The target is a phosphoribosyltransferase from Pseudomonas.

Target sequence: MNAFDDRRHAGKALAEALRERPMHEPLLLALPRGGVPVAYEISLALQYPLELMLVRKIGAPGHEEYAVGAVVEGDPPRWVKDEDLLRQLRLAPDWFERRLAEQLREIERRRARYGGQQPLASRRGRDLILVDDGLATGNSVRAALQALREDDPRRIILAVPVGPPATVEKLRPLVDELVCLLTPEDFHSVGHYYRDFHQLDDQEVVDLLRPSRTPSGA

Starting minibinder: SMDEEFMEVAGNLLDIIAEKDSLKGYKDEVKKIIEMYKNAKDEDEKKKARKLLYDVFFEVKEQ

Structure prediction before any mutation:
Amino acid sequence: MNAFDDRRHAGKALAEALRERPMHEPLLLALPRGGVPVAYEISLALQYPLELMLVRKIGAPGHEEYAVGAVVEGDPPRWVKDEDLLRQLRLAPDWFERRLAEQLREIERRRARYGGQQPLASRRGRDLILVDDGLATGNSVRAALQALREDDPRRIILAVPVGPPATVEKLRPLVDELVCLLTPEDFHSVGHYYRDFHQLDDQEVVDLLRPSRTPSGA
Amino acid sequence: SMDEEFMEVAGNLLDIIAEKDSLKGYKDEVKKIIEMYKNAKDEDEKKKARKLLYDVFFEVKEQ
Repeated sequence: MNAFDDRRHAGKALAEALRERPMHEPLLLALPRGGVPVAYEISLALQYPLELMLVRKIGAPGHEEYAVGAVVEGDPPRWVKDEDLLRQLRLAPDWFERRLAEQLREIERRRARYGGQQPLASRRGRDLILVDDGLATGNSVRAALQALREDDPRRIILAVPVGPPATVEKLRPLVDELVCLLTPEDFHSVGHYYRDFHQLDDQEVVDLLRPSRTPSGA
Repeated sequence: SMDEEFMEVAGNLLDIIAEKDSLKGYKDEVKKIIEMYKNAKDEDEKKKARKLLYDVFFEVKEQ
């Protein structure tokens, strides 16, 4: 069963789910690459400003799926760190700082690919709407949510078209609102619920984020 | 690398286990996990070994 024709169709459906919610200075934050077409349609429908948000998970040594931290692009960048776990792993004192520096350099590299030198909007006091094309494990989204709290937003809203019930319930305590259009019990993969789930390239993302197409969050 | 970090964490866990008599029962389990990792034929088997190592780490931590 395919619930959505493509990411932009899913974005239109999400926009309708969000339309009646009162918002204070909303800002859409799209996780690249798949979140961008979804958020783009929300931005067009609701006239909310849209920004790309780069996020890098910092995985545990020798176990990349278990996060010991995350860094989120911003001005300034924000990060979270599991200090108890790092201490218990008996790592070198500067291990985390070295990994953080690596991820900050990767964020700069990826931002350059998207051609943006636009100032990032302030997140303080705003309703932030984090958007992706679906949830699998939710690990990247969880890391992003934890880091965004450091920007002192008014609220954090997660909006995704599809995700497993277990992942949705694990993420619900981390947000003020969670909008997920489909929570199939027999979840396969995010792409299973899209007729067209082609791998997006950087140019498609750049084209959707061009300033003449969506409201700027700056 | 991922392999080097796995072996570092496994070694640190064996050191932690050696520090307390009550933890010595975990020694053989960790050694089996190390062998599973070394003998892994693909990335899926390596991922299983990595998860198992951290499962033991968290059990040992609860002691």

The structures here were modelled, so read every effect on binding as a prediction, not a measurement.

Round 1 changed E to L at position 8, a spot on the binder's first helix with no consistent target contact. The mutation appeared to impair predicted binding, and the variant could not be placed reliably on the target. The contacts offered no explanation, and the starting design remained the running best.

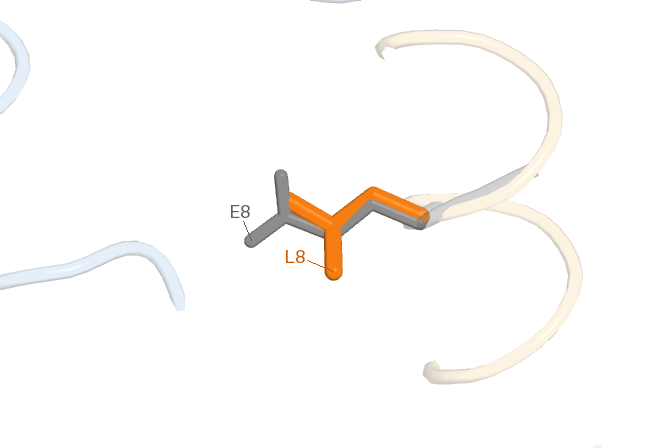
E to L at position 8, overlaid on the earlier pose, with the old side chain gray and the new one orange; target residues, blue in close-ups, are too distant to appear. Only one of the repeated predictions is pictured each time, with dashes for its possible hydrogen bonds; the description keeps to bonds found in a majority of the models.

Round 2 combined M to F at position 2, E to R at 5, R to G at 50 and K to H at 61. M2 had rested on target G62 and E64, R50 on target G62 and H63, and K61 on target Q88, while E5 met target P61 and G62 and formed a salt bridge with R99. What the set did, basically, was sharply reduce predicted binding. No dependable pose emerged. Placing an arginine beside target R99 may have turned attraction into repulsion, though that mutation was not isolated.

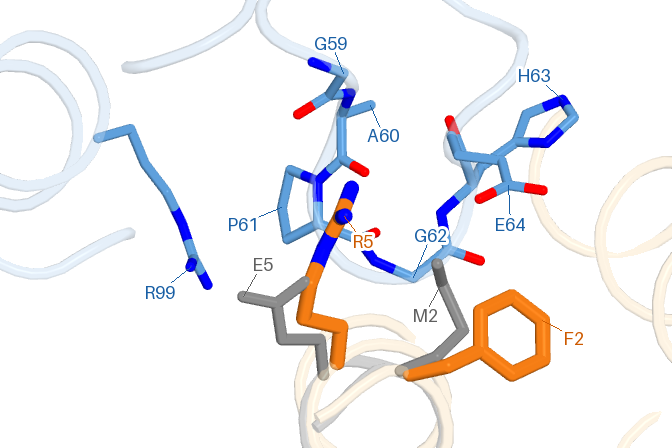
E to R at position 5 and M to F at 2, overlaid on the earlier pose beside target G59 through E64 and R99.

Round 3 changed F to T at position 6, which had only grazed target G62. With this mutation, predicted affinity fell steeply. The binding pose became uncertain, and since so little direct contact was at stake, I suspect the ring supported the binder's own helix packing.

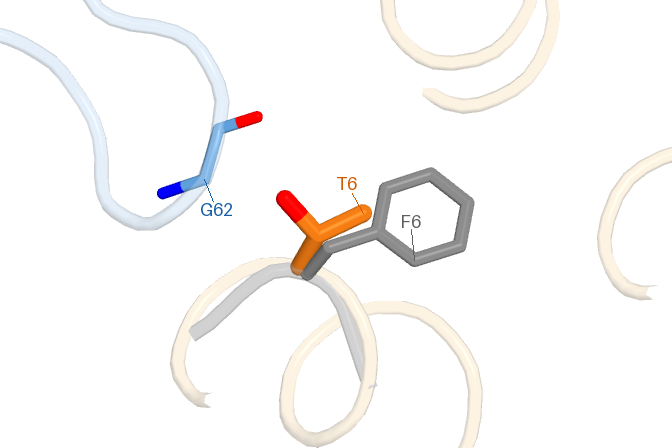
F to T at position 6, overlaid on the earlier pose near target G62.

Round 4 brought E to D at position 5, M to Q at 36, F to V at 57 and K to L at 61. E5 had engaged target P61, G62 and R99, and M36 had no lasting contact. F57 had covered target L85, Q88 and L89, and K61 lay against Q88. Relative to the running best, this variant greatly improved predicted binding, and all four mutations were carried forward. D5 kept target P61 and the R99 salt bridge but lost the G62 hydrogen bond, and Q36 stayed out of the interface. V57 touched only target L89, and L61 sat on Q88. Compact nonpolar side chains may have suited that target helix, but no single mutation can take the credit.

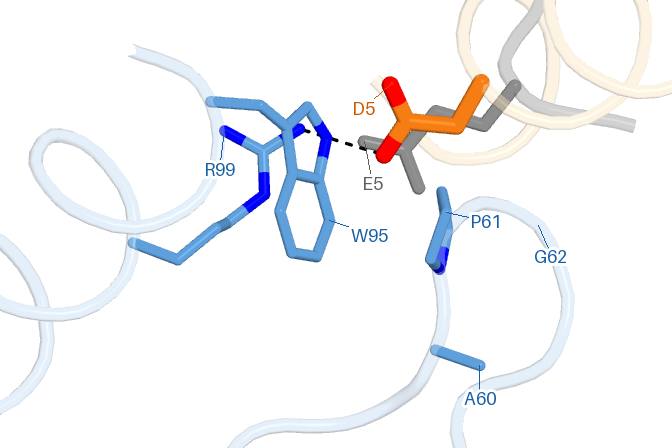
E to D at position 5, with target P61, G62, W95 and R99.

Round 5 tried M to Q at position 2, D to N at 5, F to L at 6 and E to L at 8. M2 had leaned on target G62 and E64, and D5 on P61 and R99. F6 skimmed target G62, and E8 skimmed L91 and A92. The short version: binding was predicted to be much worse. L6 settled against target G62, but N5 lost the salt bridge, Q2 and L8 made only faint contact, and binder R50 and V57 lost their packing. Losing the acid and the ring could both have mattered.

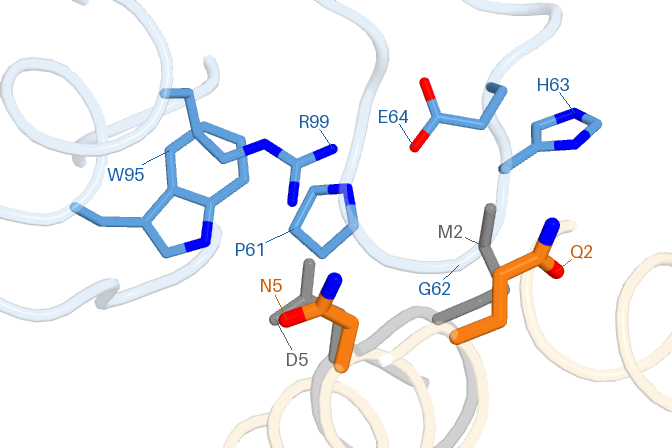
D to N at position 5 and M to Q at 2, with target P61, G62, E64 and R99.

Round 6 changed L to Q at position 61, which had rested on target Q88. This was a predicted loss for binding. Q61 still reached Q88, and binder V9, I16 and V57 even gained contacts, so the contacts alone did not explain it. Leucine may simply have suited the nonpolar stem of Q88 better.

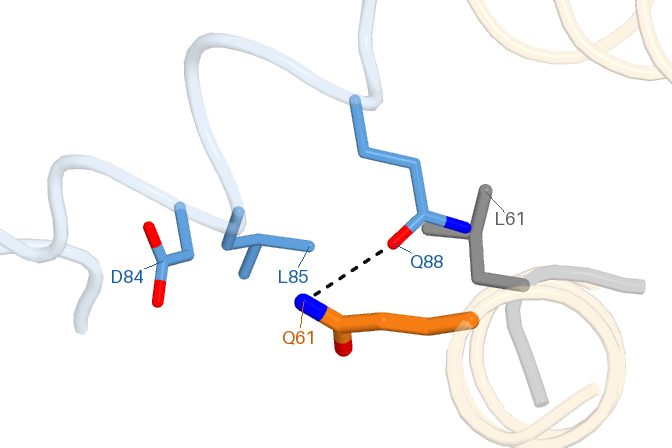
L to Q at position 61, with target D84, L85 and Q88.

Round 7 changed R to Y at position 50, where the arginine had lain against target G62. The mutation appeared to impair predicted binding severely. The model found no convincing pose, perhaps because a rigid ring could not bend away from the target loop as arginine could.

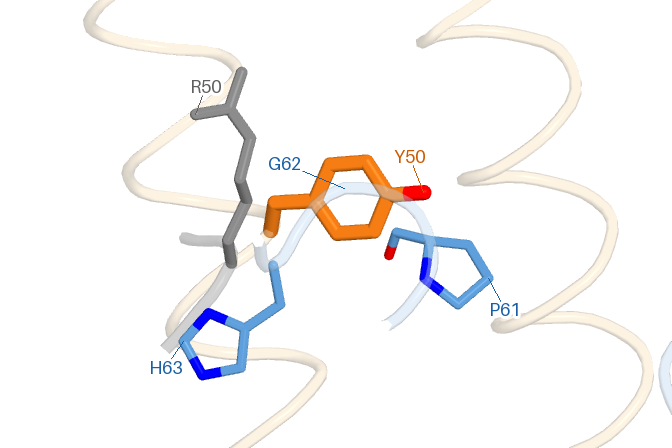
R to Y at position 50, with target P61, G62 and H63.

Round 8 changed R to G at position 50, removing that same side chain from target G62. What this did, basically, was boost predicted binding, and the variant became the running best. G50 only brushed target G62 and H63, while binder K51 now settled onto H63 and binder M2 let go of G62 and E64. Removing bulk probably let the target loop sit more comfortably against the binder's third helix.

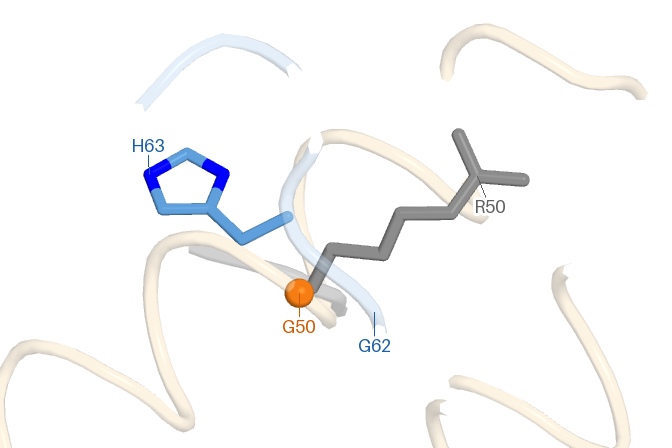
R to G at position 50, with target G62 and H63.

Round 9 combined F to P at position 6, E to L at 8, K to R at 47 and V to I at 57. V57 had pressed on target L89, while the others had only grazed the target: F6 at G62, E8 at R90 through A92, and K47 at E65. With these mutations, predicted affinity plunged. No reliable pose remained. Proline disrupts helices, which makes it my main suspect.

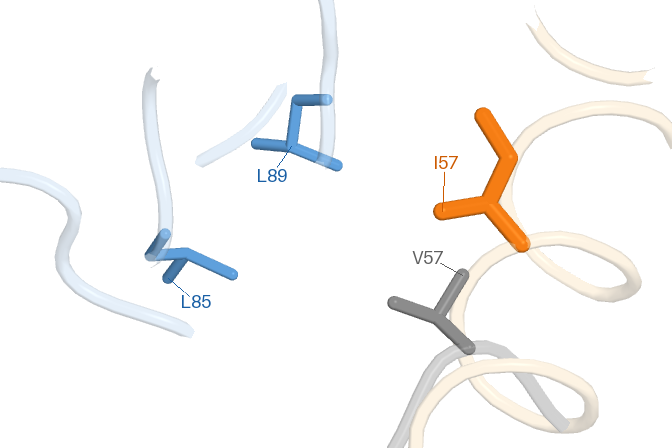
V to I at position 57, with target L85 and L89.

Round 10 tried F to L at position 6, E to D at 19, K to L at 51 and V to I at 57. F6 had skimmed target G62, E19 formed a salt bridge with target R90, and K51 and V57 touched target H63 and L89, respectively. Relative to the running best, the variant greatly reduced predicted binding. L6, L51 and I57 all packed against those same partners, but D19 lost the salt bridge. Binder Y54 also came off target L89, and F58 off L85. The shorter acid probably lacked reach, although the other mutations may share the blame.

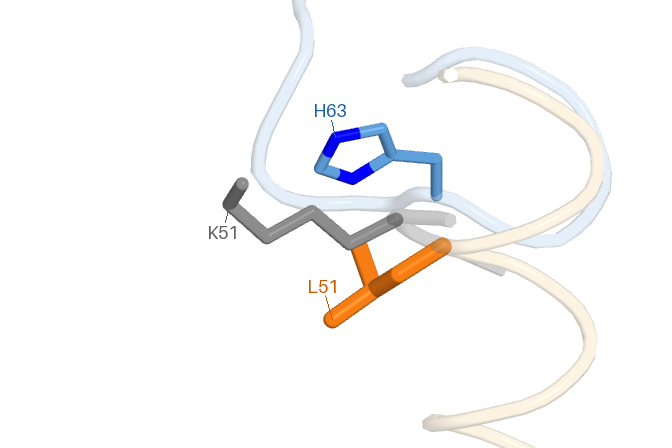
K to L at position 51, with target H63.

Round 11 brought D to N at position 5, E to S at 8, V to Q at 9 and F to T at 58. D5 and V9 had both touched target P61, with D5 also pairing with R99. E8 had brushed target R90 through A92, and F58 lay against target Y66 and L85. The short version: far worse predicted binding. The pose was unresolved, plausibly because a charge pair and two hydrophobic side chains were given up together.

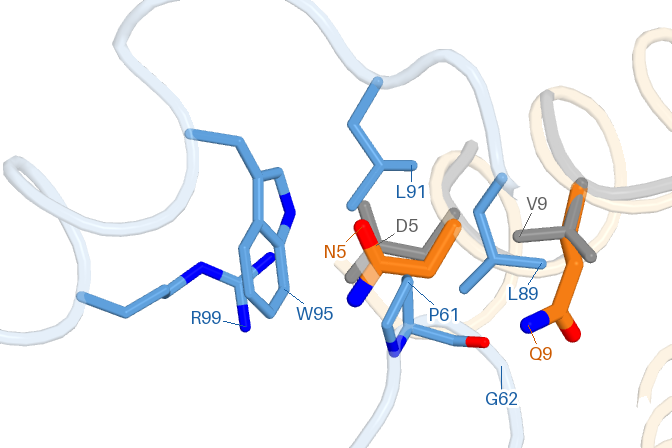
D to N at position 5 and V to Q at 9, overlaid on the earlier pose near target P61, L89, W95 and R99.

Round 12 changed only K to R at position 47, which had just reached target E65. The mutation was predicted to be roughly binding-neutral and was not kept. Arginine made the same marginal contact, as might be expected for a like-charged swap at the rim.

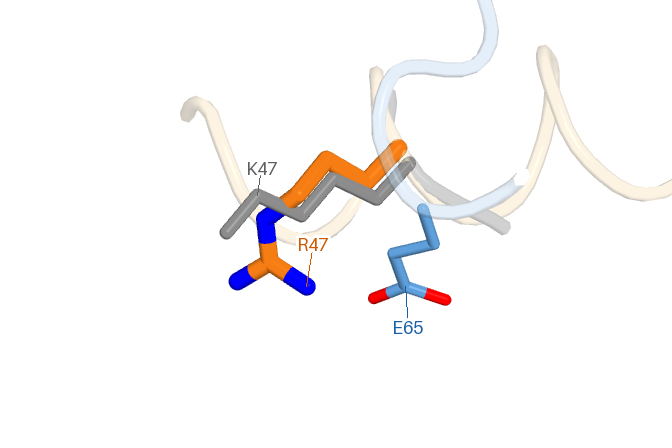
K to R at position 47, with target E65.

Round 13 combined D to N at position 5, F to L at 6, N to S at 12 and Y to G at 54. D5 had met target P61 and R99, F6 grazed G62, and N12 hydrogen-bonded to the target backbone at L89 and R90. Y54 had nestled among target A60, P61, H63 and L89, hydrogen-bonding to the P61 backbone. The set appeared to impair predicted binding badly. G54 made almost no contact, S12 kept only the L89 bond, and the binder shifted. New interactions formed, including N5 with target G59 and W95, and binder E4 with target R98 and R99, but they seemingly could not make up for losses such as the tyrosine.

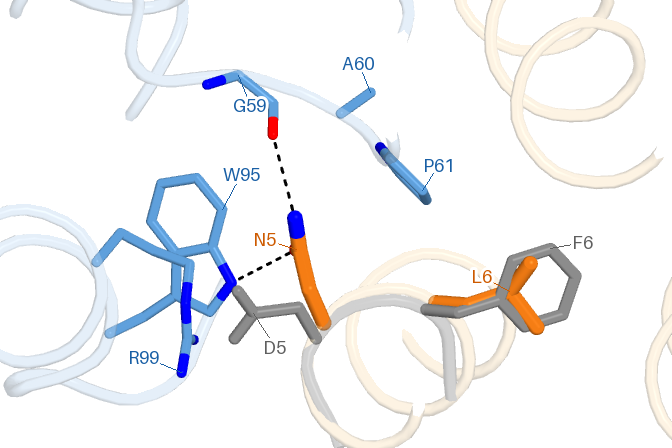
D to N at position 5 and F to L at 6, with the old binder overlaid on the new pose near target G59, P61, W95 and R99.

Round 14 applied E to L at position 8 to the current running best, where E8 lightly touched target R90, L91 and A92. What it did, basically, was leave predicted binding about as it was, so E8 stayed. L8 packed against target L91 while binder N12 lost its packing on R90, possibly an even trade. The contrast with round 1 suggested that this mutation's effect depended on the surrounding sequence.

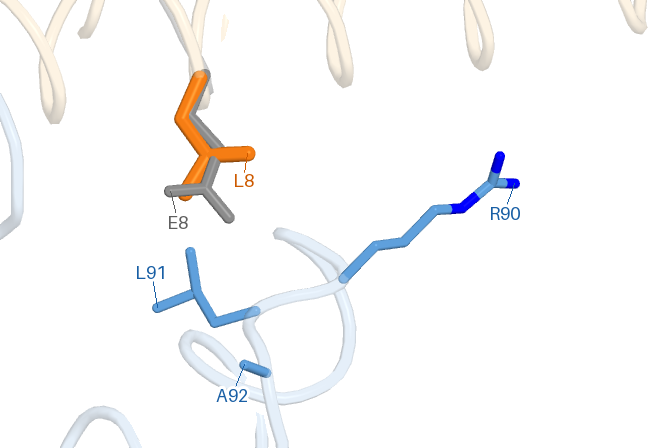
E to L at position 8, with target R90, L91 and A92.

Round 15 tried E to M at position 8, V to Q at 9, N to W at 12 and G to Y at 50. V9 had touched target P61, and N12 held the backbone of target L89 and R90. E8 had skimmed target R90 through A92, and G50 skimmed G62 and H63. With these mutations, predicted affinity dropped sharply. There was no trustworthy pose. Tyrosine at 50 had already hurt on its own, and tryptophan probably could not reproduce N12's hydrogen bonds.

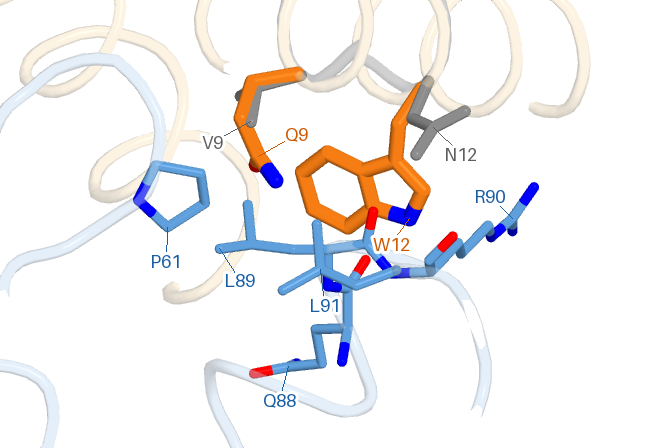
V to Q at position 9 and N to W at 12, overlaid on the earlier pose near target P61 and Q88 through L91.

Round 16 changed K to R at position 51, which had rested on target H63. Relative to the running best, this did essentially nothing to predicted binding, and K51 stayed. R51 kept H63 and added a salt bridge to target E65, while binder D5 gained a hydrogen bond to target W95. Competition from water may have left these polar contacts worth little.

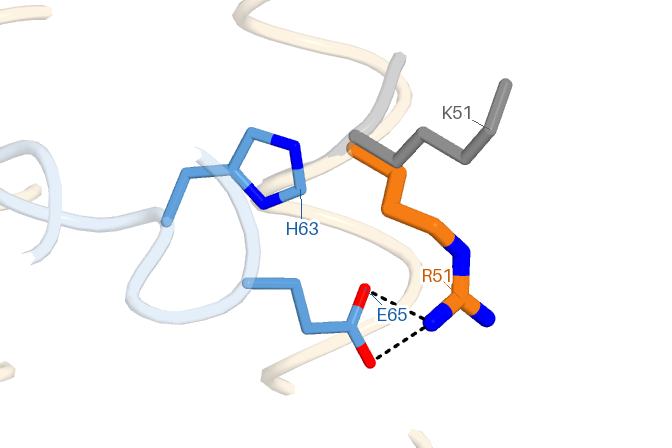
K to R at position 51, with target H63 and E65.

Round 17 brought I to W at position 16, G to Y at 50, Y to F at 54 and F to V at 58. I16 had lain along target R90, and G50 near G62 and H63. Y54 had spanned target A60, P61, H63 and L89, and F58 touched Y66 and L85. The short version: binding was predicted to be much weaker. The variant had no well-defined pose. Crowding at 50 and loss of the tyrosine hydroxyl were plausible causes, but they could not be separated from the rest.

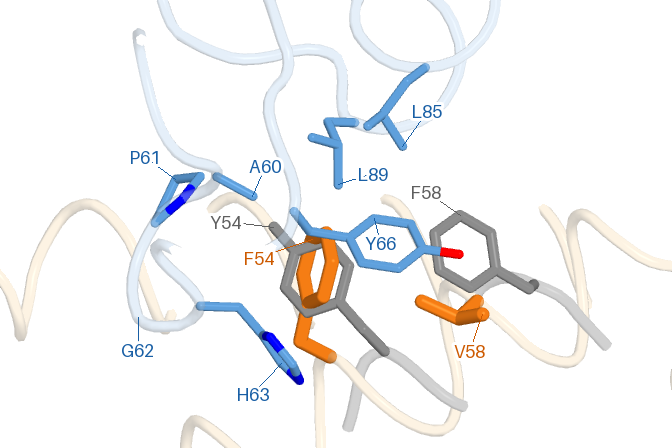
Y to F at position 54 and F to V at 58, with target P61, H63, Y66, L85 and L89.

Round 18 combined F to M at position 6, I to M at 16, E to D at 19 and L to N at 61. F6 had brushed target G62, I16 and E19 both engaged target R90, and L61 touched Q88. The set was a large predicted loss for binding. Its placement was too uncertain to read contacts from, but the result fit the earlier losses from replacing F6 or making position 61 polar.

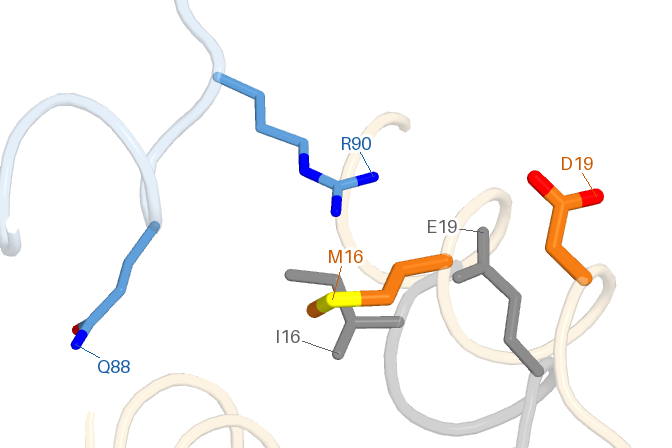
I to M at position 16 and E to D at 19, with target Q88 and R90.

The best design overall came from round 8 and was predicted to bind far better than the start. It carried E to D at position 5, M to Q at 36, R to G at 50, F to V at 57 and K to L at 61.

Final sequence: SMDEDFMEVAGNLLDIIAEKDSLKGYKDEVKKIIEQYKNAKDEDEKKKAGKLLYDVVFEVLEQ

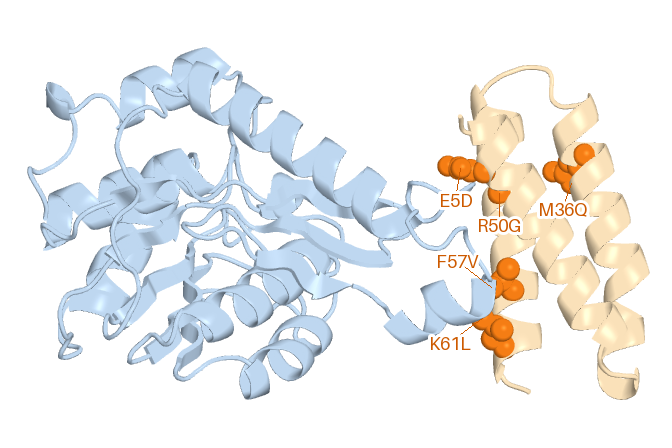
The final complex, with the target pale blue, the binder pale orange and side chains that differ from the start as orange spheres.

For this target, the predictions favored a binder that gripped both the A60 to Y66 loop and the L85 to R90 stretch. On the binder's third helix, that meant tyrosine at 54 to span the two and hydrogen-bond to the target's P61 backbone. Around it sat nonpolar F58, V57 and L61, facing target Y66, L85, Q88 and L89. Glycine did best of the residues tried at 50, and either lysine or arginine served at 51 against target H63.

On the first helix, the favored design had an acid at 5 for target R99, valine at 9 for P61, and asparagine at 12 for the L89 and R90 backbone, with binder I16 and the long acid E19 also holding R90. Those five positions, like 54, 57 and 58, were only changed in groups, so their individual preferences remain inferences.

Single mutations gave the clearest warnings: the predictions disfavored tyrosine at 50, glutamine in place of L61, and threonine in place of F6, even though F6 hardly touched the target. Extra rim contacts from positions 8 and 51 brought no predicted gain.